Designing an antibody against a HicA family toxin

A patch of exposed beta strands offers a binder little to reach into, so the problem here was to cover its nonpolar groups while finding partners for the charged and polar ones mixed among them. The target was a HicA family toxin from a type II toxin-antitoxin system of Bacteroidaceae, and the binder was an antibody Fv. All structures and binding effects described here were computed, and none should be taken as an experimental result.

Target sequence: MILIFVSLRRGSSVLHNFFVKLLKRKEAGVKYNELERLLKKAGCKLVDDGGRHPTWFSPKTGKHFQTSHHKSEEVKPGTLKSIKRDAGID

Starting heavy and light chains: VH: QVQLVQSGPEVKKPGASVKVSCKASGYISTNPYISWVRQAPGQGLEWLGWIDLNSGSTNYAQKFQGRVTMTTDTSTSTASMELRSLRSDDTAVYYCARGPVFKGPGTSKPSLTFMSPWGQGTLVTVSS VL: DIQMTQSPVSLSASVGDRVTITCRASQSIRKKLNWYQQKPGRAPKLLIYYAHILQTGGPSRFSGRGSETEFSLTISSLQPEDFATYYCQQGRSEPPTFGQGTKLEIK

Predicted complex (target, then binder):
């Protein structure tokens, strides 16, 4: 974990992809901005950013789901599990 | 991943009925809505309605209410559309397409978006 | 019902040209506007959804813009395979409705 954070500060694309893989495995402690990076990497699309909550679409699952405009807030564990399922992320 | 394959072309006389089938291959349980859209020769696209393949729930375009029936066979993942009391101006290519109804965010409430994929189309010719 | 009006009805252009097709909704549809490409004898194919998102596998020369009632589809450098009829479709409310189509021909 510590080595991963140091490498991401240097902007390496290989280590960025490794960090994204680690985020896929986390069950808690994920912020919405981190979740958004995970969603983009998984192929999800932001389809409405002007509503009360950002709305995303997963081409893999065919489902829409919502995140939060509060990018630095932690995603509650139950919400994170639900979004991962709707997004098609293990 | 999802493919839609339609039944073959039909030739009918005025006053008859036609039934066009649309078989979905691939797993569609998350987005089970199938629309029917037709296109008369040289013309634009006209939506006839949708059916939910899982529940059999339907919504028909007002123009076709009373003349169209959509059904489903969940064991074969097949939607069918029957158009009755055919007229010559019903001559068209009839398409099935997945959508535009999709599951809403974090709920079972449907959301309207786009249609993809489409079946290959079924030409229905109505002539005497 | 929400009426969708496309313009032009037909358009001639040369390979390499920048082409723009427009679509107007009779009331606000926010960004719930889709574009389909249909080649002769073939089914329509989703090209752009939510006004600006290019469908996976679509050519990057296609782009969409707009919101509310005014929308456009732009081809940055027309290719021979882009001859088709283009349809817009609103996904805001039932019934889903289509524009009349824009036929794009080579000059």
């Amino acid at each position: 974990m510590i080595l991963i954070f140091v490498s991401l500060r240097r902007g390496s694309s290989v280590l960025h992809n490794f960090f994204v893989k680690l985020l896929k495995r986390k069950e808690a402690g994920v912020k919405y901005n981190e979740l958004e990076r995970l969603l983009k990497k998984a192929g999800c699309k932001l389809v409405d950013d002007g509503g009360r909550h950002p709305t995303w679409f997963s081409p893999k699952t065919g489902k829409h789901f919502q995140t939060s405009h509060h990018k630095s807030e932690e995603v509650k564990p139950g919400t994170l599990k639900s979004i991962k399922r709707d997004a098609g992320i293990d | 991943q999802v493919q839609l394959v339609q039944s073959g072309p039909e030739v009918k006389k005025p006053g008859a009925s036609v039934k066009v089938s649309c078989k979905a291959s691939g797993y569609i349980s998350t987005n089970p809505y199938i629309s029917w859209v037709r296109q008369a020769p040289g013309q634009g696209l006209e939506w006839l309605g949708w059916i939910d393949l899982n529940s059999g729930s339907t919504n028909y375009a007002q123009k076709f209410q009373g003349r169209v029936t959509m059904t489903t066979d969940t064991s074969t993942s097949t939607a069918s559309m029957e158009l009755r009391s055919l007229r010559s101006d019903d001559t068209a290519v009839y398409y099935c397409a997945r959508g535009p109804v999709f599951k809403g965010p974090g709920t079972s409430k449907p959301s309207l978006t786009f249609m993809s994929p489409w079946g290959q189309g079924t030409l229905v010719t109505v002539s005497s | 019902d929400i009426q969708m009006t496309q313009s032009p009805v037909s358009l001639s252009a040369s390979v390499g040209d920048r082409v723009t097709i427009t679509c107007r909704a009779s009331q606000s549809i926010r960004k719930k506007l889709n574009w389909y490409q249909q080649k002769p004898g073939r089914a329509p194919k989703l090209l752009i959804y939510y006004a600006h998102i290019l469908q996976t596998g679509g050519p990057s020369r296609f782009s969409g813009r707009g919101s509310e009632t005014e929308f456009s589809l732009t081809i940055s450098s027309l290719q021979p395979e882009d001859f088709a009829t283009y349809y817009c479709q609103q996904g805001r409310s039932e019934p889903p409705t289509f524009g009349q189509g824009t036929k794009l021909e080579i000059k």

Antibody residues are labelled heavy or light and numbered sequentially along each chain, not by a standard antibody scheme. Each mutant was built on the best design so far and compared with it.

1. Methionine in place of light Tyr50, in CDR-L2, gave a predicted loss. The tyrosine had rested against target Val47 and hydrogen bonded to target His64, whereas the mutant could not be placed reliably. Methionine is hydrophobic but has neither ring nor hydroxyl, so it probably could not do both jobs.

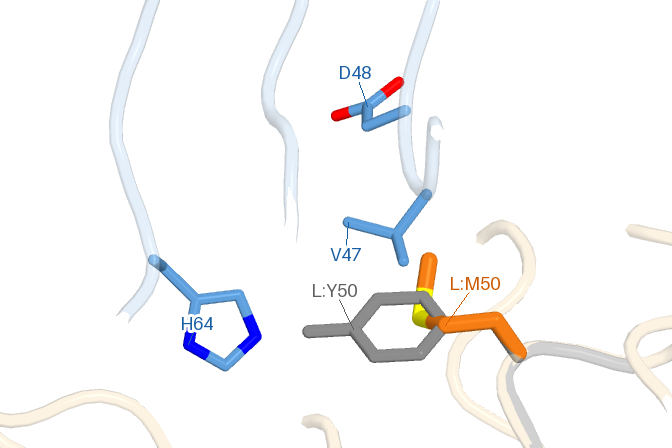
Methionine in place of light Tyr50, overlaid on the earlier pose near target Val47, Asp48 and His64, with the old side chain gray, the new one orange and target residues blue. These views use one predicted model apiece and draw its polar contacts as dashes; the text counts only contacts that most of the models share.

2. With valine in place of heavy Thr113 and aspartate in place of light Tyr50, predicted binding was reduced. Thr113, in CDR-H3, had only grazed target His64, and the mutant's binding position was uncertain. A short, charged side chain seems a poor cover for target Val47, though the valine may have contributed too.

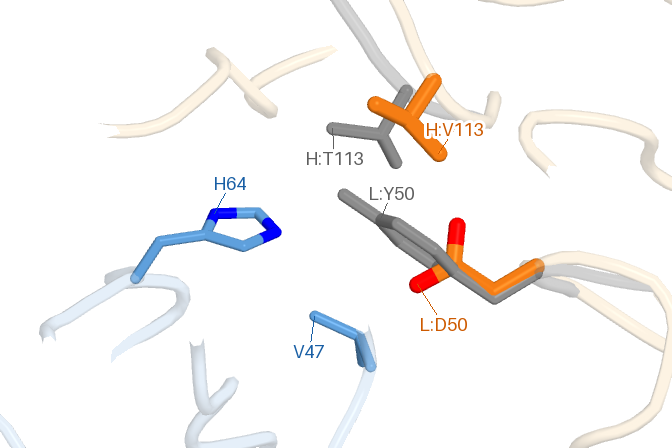
Aspartate in place of light Tyr50 and valine in place of heavy Thr113, overlaid on the earlier pose with target Val47 and His64.

3. Tyrosine in place of heavy Asn31, together with glycine in place of light Arg30, came out behind in the prediction. Asn31 in CDR-H1 had lightly touched target Gly62, while Arg30 in CDR-L1 had formed a salt bridge with target Asp48. No dependable pose emerged. Removing that charge pair could explain the loss, but so could crowding by the tyrosine.

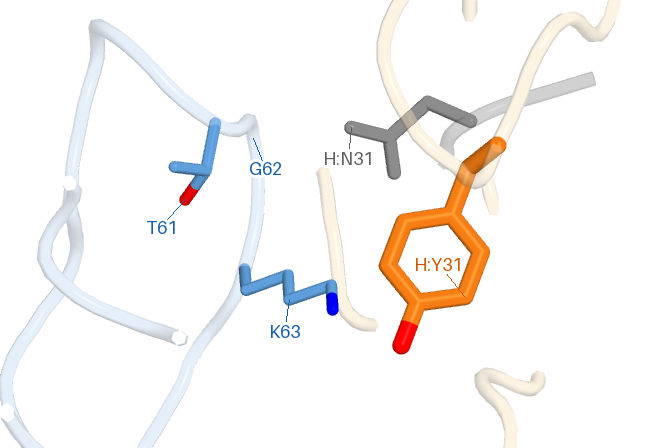
Tyrosine in place of heavy Asn31, beside target Thr61, Gly62 and Lys63.

4. Valine in place of heavy Thr30 and tyrosine in place of heavy Thr113 were predicted to be damaging as a pair. Thr30, in CDR-H1, had hydrogen bonded to the backbone of target Thr61 and leaned against target Lys63. Valine keeps the shape without the hydroxyl, while tyrosine adds bulk near target His64. With the resulting pose unresolved, neither could be singled out.

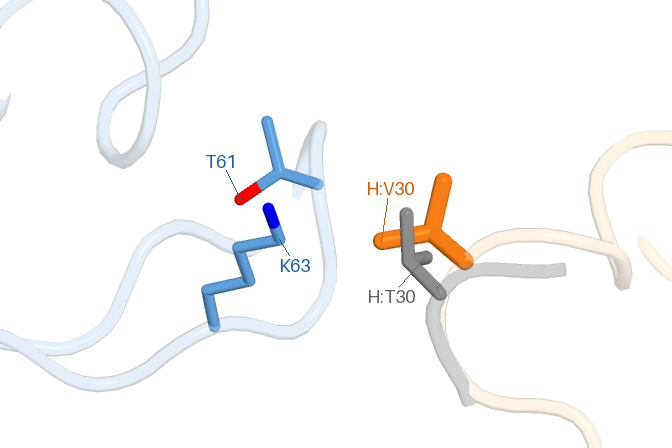
Valine in place of heavy Thr30, overlaid on the earlier pose with target Thr61 and Lys63.

5. Predicted binding was reduced by alanine in place of light Tyr50. A methyl group could hardly span the distance from target Val47 to His64, and the complex had no trustworthy arrangement. This suggested that the tyrosine side chain helped to anchor the antibody.

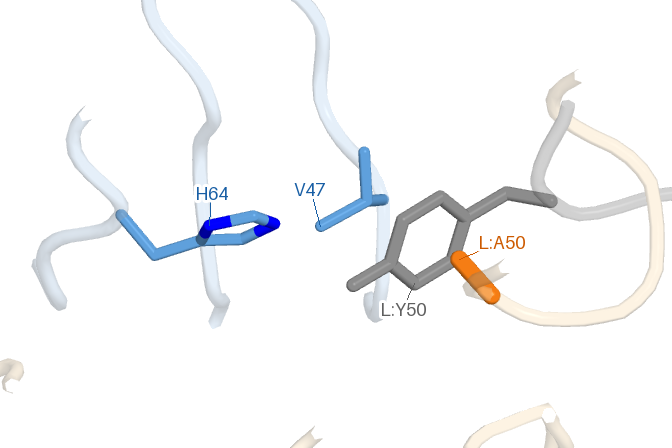
Alanine in place of light Tyr50, near target Val47 and His64.

6. Combining valine in place of heavy Thr30 with asparagine in place of light Tyr50 produced a predicted loss. The docking again became uncertain. Asparagine can hydrogen bond, but it probably lacked the reach for target His64 and the flat surface for Val47. The valine also removed the hydroxyl near target Thr61, so the causes stayed entangled.

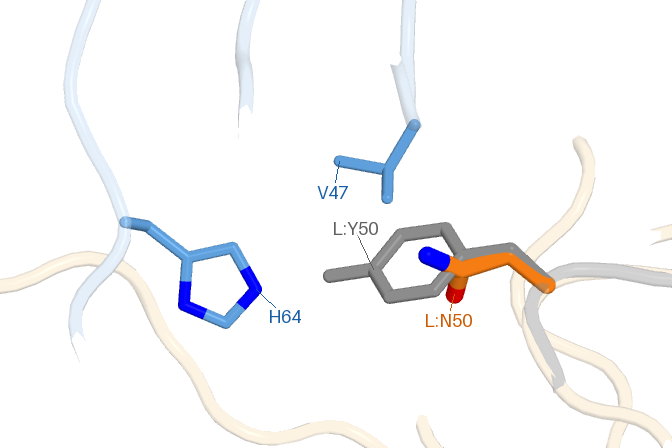
Asparagine in place of light Tyr50, overlaid on the earlier pose with target Val47 and His64.

7. Tyrosine in place of heavy Pro100, in CDR-H3, brought a predicted gain. The proline had made no consistent contact, whereas the tyrosine lay against target Phe57 and Gly62, and the pose shifted. An aromatic ring plausibly suited this spot because it could meet the phenylalanine and approach the backbone that glycine leaves exposed. This mutant became the best design so far.

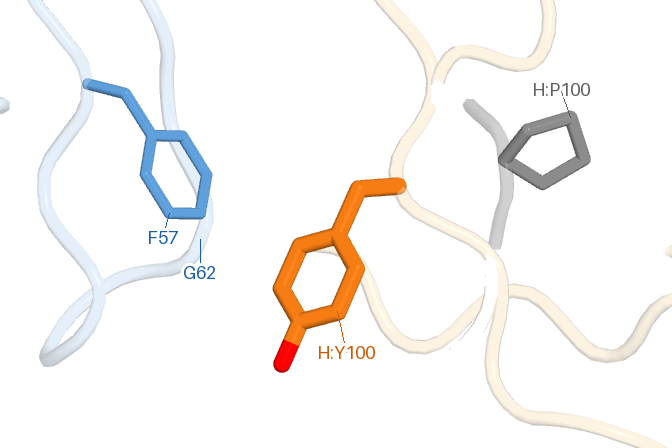
Tyrosine in place of heavy Pro100 near target Phe57 and Gly62, with the old binder overlaid on the new pose.

8. Aspartate in place of heavy Ser29 and glutamate in place of light Tyr50 came out far behind in the prediction. Ser29, in CDR-H1, had just brushed target Lys60 and Thr61. Tyr50 had by now been nestled against both target Val47 and His64, keeping its hydrogen bond. The mutant had no reliable pose, most plausibly because a carboxylate replaced that ring, although the aspartate was not tested alone.

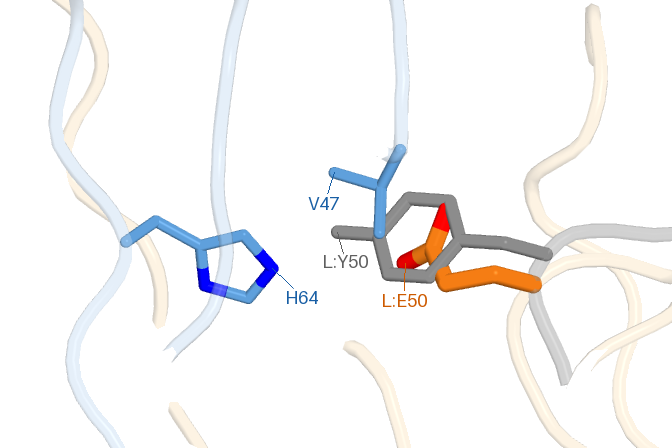
Glutamate in place of light Tyr50, near target Val47 and His64.

9. Histidine in place of heavy Ser29 was predicted to be tolerated, leaving the design about level. The serine's faint contacts with target Lys60 and Thr61 disappeared, and histidine made no lasting ones of its own. This position apparently contributed little, and the serine stayed.

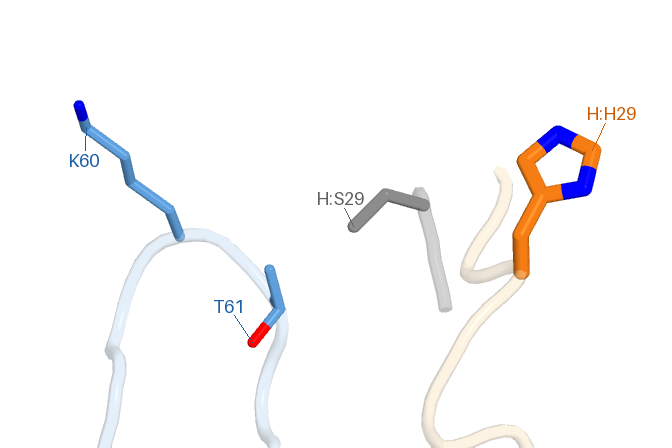
Histidine in place of heavy Ser29, beside target Lys60 and Thr61.

10. With proline in place of heavy Gly104 and phenylalanine in place of light Ile53, predicted binding was improved. In CDR-H3, the proline skimmed target Gln66 where glycine had made no regular contact. In CDR-L2, phenylalanine kept the isoleucine's contact with target Lys45 but not that with Val47. Heavy Phe102 also gained contacts with target Thr55 and Gln66. Proline may have stiffened the loop helpfully, and a ring can lie along lysine's hydrocarbon stem, but their shares could not be separated. Both were carried forward.

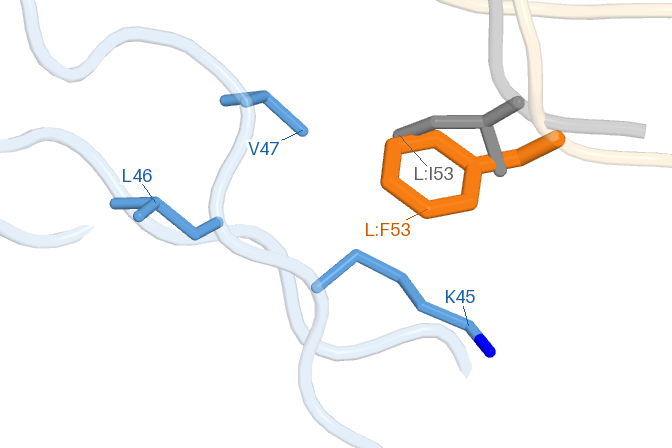
Phenylalanine in place of light Ile53, beside target Lys45, Leu46 and Val47.

11. A large predicted loss followed from threonine in place of light Tyr50. The ring that had met target Val47 and His64 was gone, and no convincing pose remained. Threonine holds its hydroxyl close to the backbone, so that group was evidently not enough without tyrosine's length and surface.

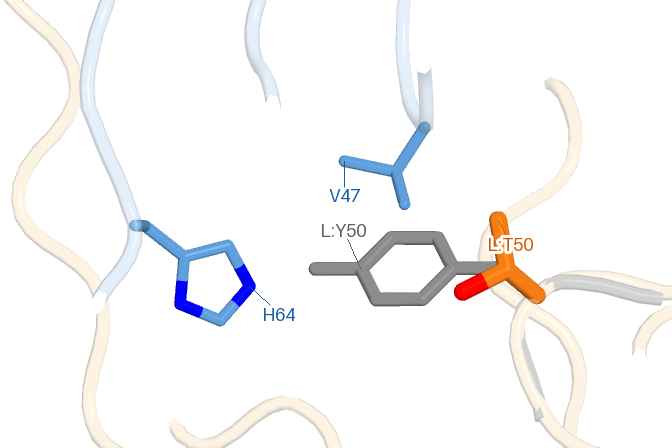
Threonine in place of light Tyr50, overlaid on the earlier pose with target Val47 and His64.

12. Proline in place of heavy Thr30, paired with phenylalanine in place of heavy Met115, was predicted to be advantageous. Proline gave up the hydrogen bond to target Thr61 and sat against target Gly62 and Lys63. Position 115, in CDR-H3, had no stable target contact either way, while light Phe53 extended its contacts to target Leu46 and Val47. The Thr30 hydrogen bond was thus dispensable here, which cautions against blaming its removal for the earlier losses with valine. Both mutations were kept, with the credit undivided.

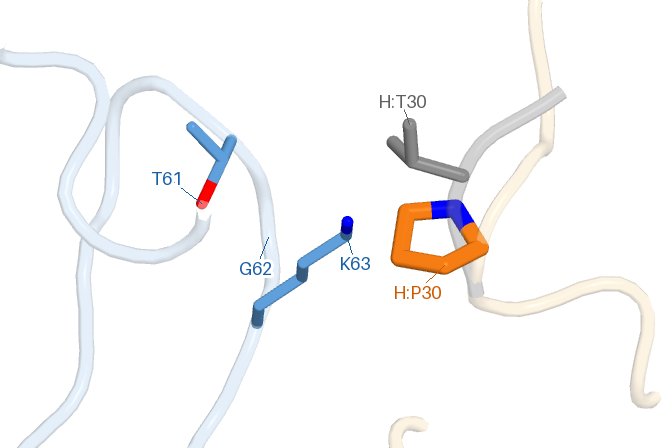
Proline in place of heavy Thr30, beside target Thr61, Gly62 and Lys63.

13. Valine in place of heavy Tyr33 and arginine in place of heavy Ser111 came out ahead in the prediction. Neither position, in CDR-H1 and CDR-H3 respectively, touched the target consistently before or after. Elsewhere, light Lys32 gained a salt bridge with target Asp48, and light Arg30 lost a hydrogen bond to the backbone of target Gly50. The loops may have adjusted, but direct contacts did not explain the gain. This became the best design so far.

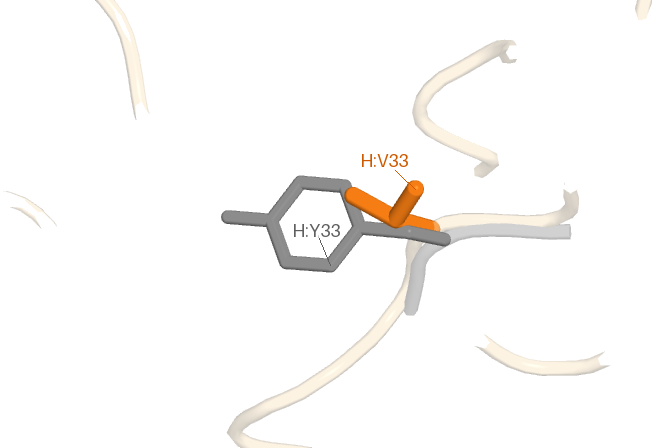
Valine in place of heavy Tyr33, with no target residue close enough to be drawn.

14. Arginine in place of heavy Pro105, in CDR-H3, left predicted binding essentially unchanged. Proline had made only glancing contact with target Gln66. Arginine lay against target His53 and hydrogen bonded through its backbone to Gln66. The cost of ordering a flexible side chain may have offset these additions, and the mutation was not kept.

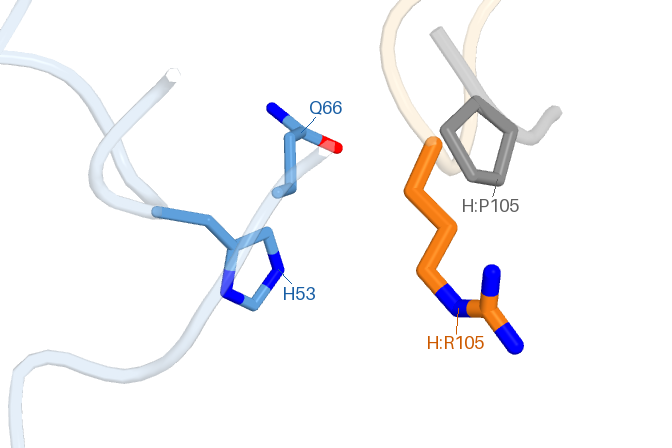
Arginine in place of heavy Pro105, near target His53 and Gln66.

15. Predicted binding was also about the same with arginine in place of heavy Pro105 plus threonine in place of light Lys31. The arginine repeated those contacts and added hydrogen bonds to target Gln66 and the backbone of target Thr67. In CDR-L1, threonine hydrogen bonded to the backbone of target Val47, which lysine had scarcely reached. Such bonds may merely have replaced ones to water, and neither mutation was retained.

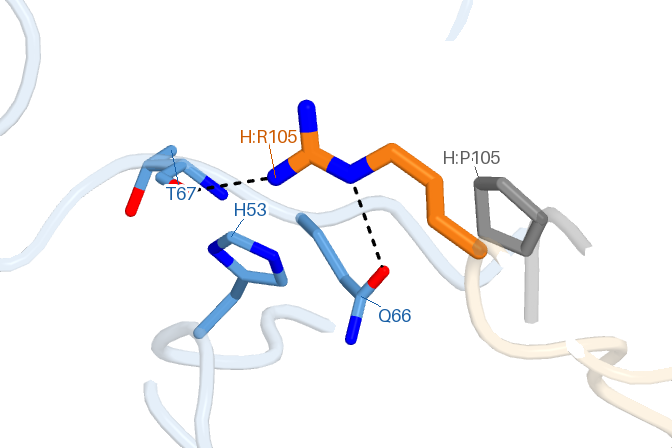
Arginine in place of heavy Pro105, near target His53, Gln66 and Thr67.

The best design overall was mutant 13, which came out far ahead of the start in the prediction and had a confidently modelled interface. It carried heavy Pro30, Val33, Tyr100, Pro104, Arg111 and Phe115, along with light Phe53.

Final heavy and light chains: VH: QVQLVQSGPEVKKPGASVKVSCKASGYISPNPVISWVRQAPGQGLEWLGWIDLNSGSTNYAQKFQGRVTMTTDTSTSTASMELRSLRSDDTAVYYCARGYVFKPPGTSKPRLTFFSPWGQGTLVTVSS VL: DIQMTQSPVSLSASVGDRVTITCRASQSIRKKLNWYQQKPGRAPKLLIYYAHFLQTGGPSRFSGRGSETEFSLTISSLQPEDFATYYCQQGRSEPPTFGQGTKLEIK

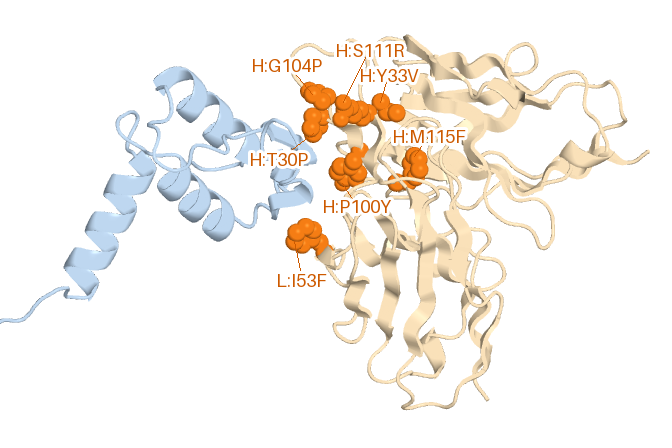
The final complex, with the target pale blue, the binder pale orange and side chains that differ from the start shown as orange spheres.

For this target, the predictions favored aromatic side chains spread across the strands. Light Tyr50 covered target Val47 and His64 and hydrogen bonded to the histidine. Heavy Tyr100, the only mutation to give a predicted gain alone, joined heavy Phe114 and light framework Tyr49 around target Phe57. Heavy Phe102 lay over target Thr55, His64 and Gln66, and light Phe53 over target Lys45, Leu46 and Val47.

Around those rings, the favored design had positive charges at light Arg30 and Lys32 facing target Asp48. Compact residues met the target's Gly62 turn, with heavy Pro30 resting on it and heavy Asn31 hydrogen bonding to its backbone. The predictions argued most clearly against replacing light Tyr50 with a nonaromatic side chain, whether small, hydrophobic, polar or acidic, and they gave no reward for extra hydrogen bonds from heavy position 105 or light position 31.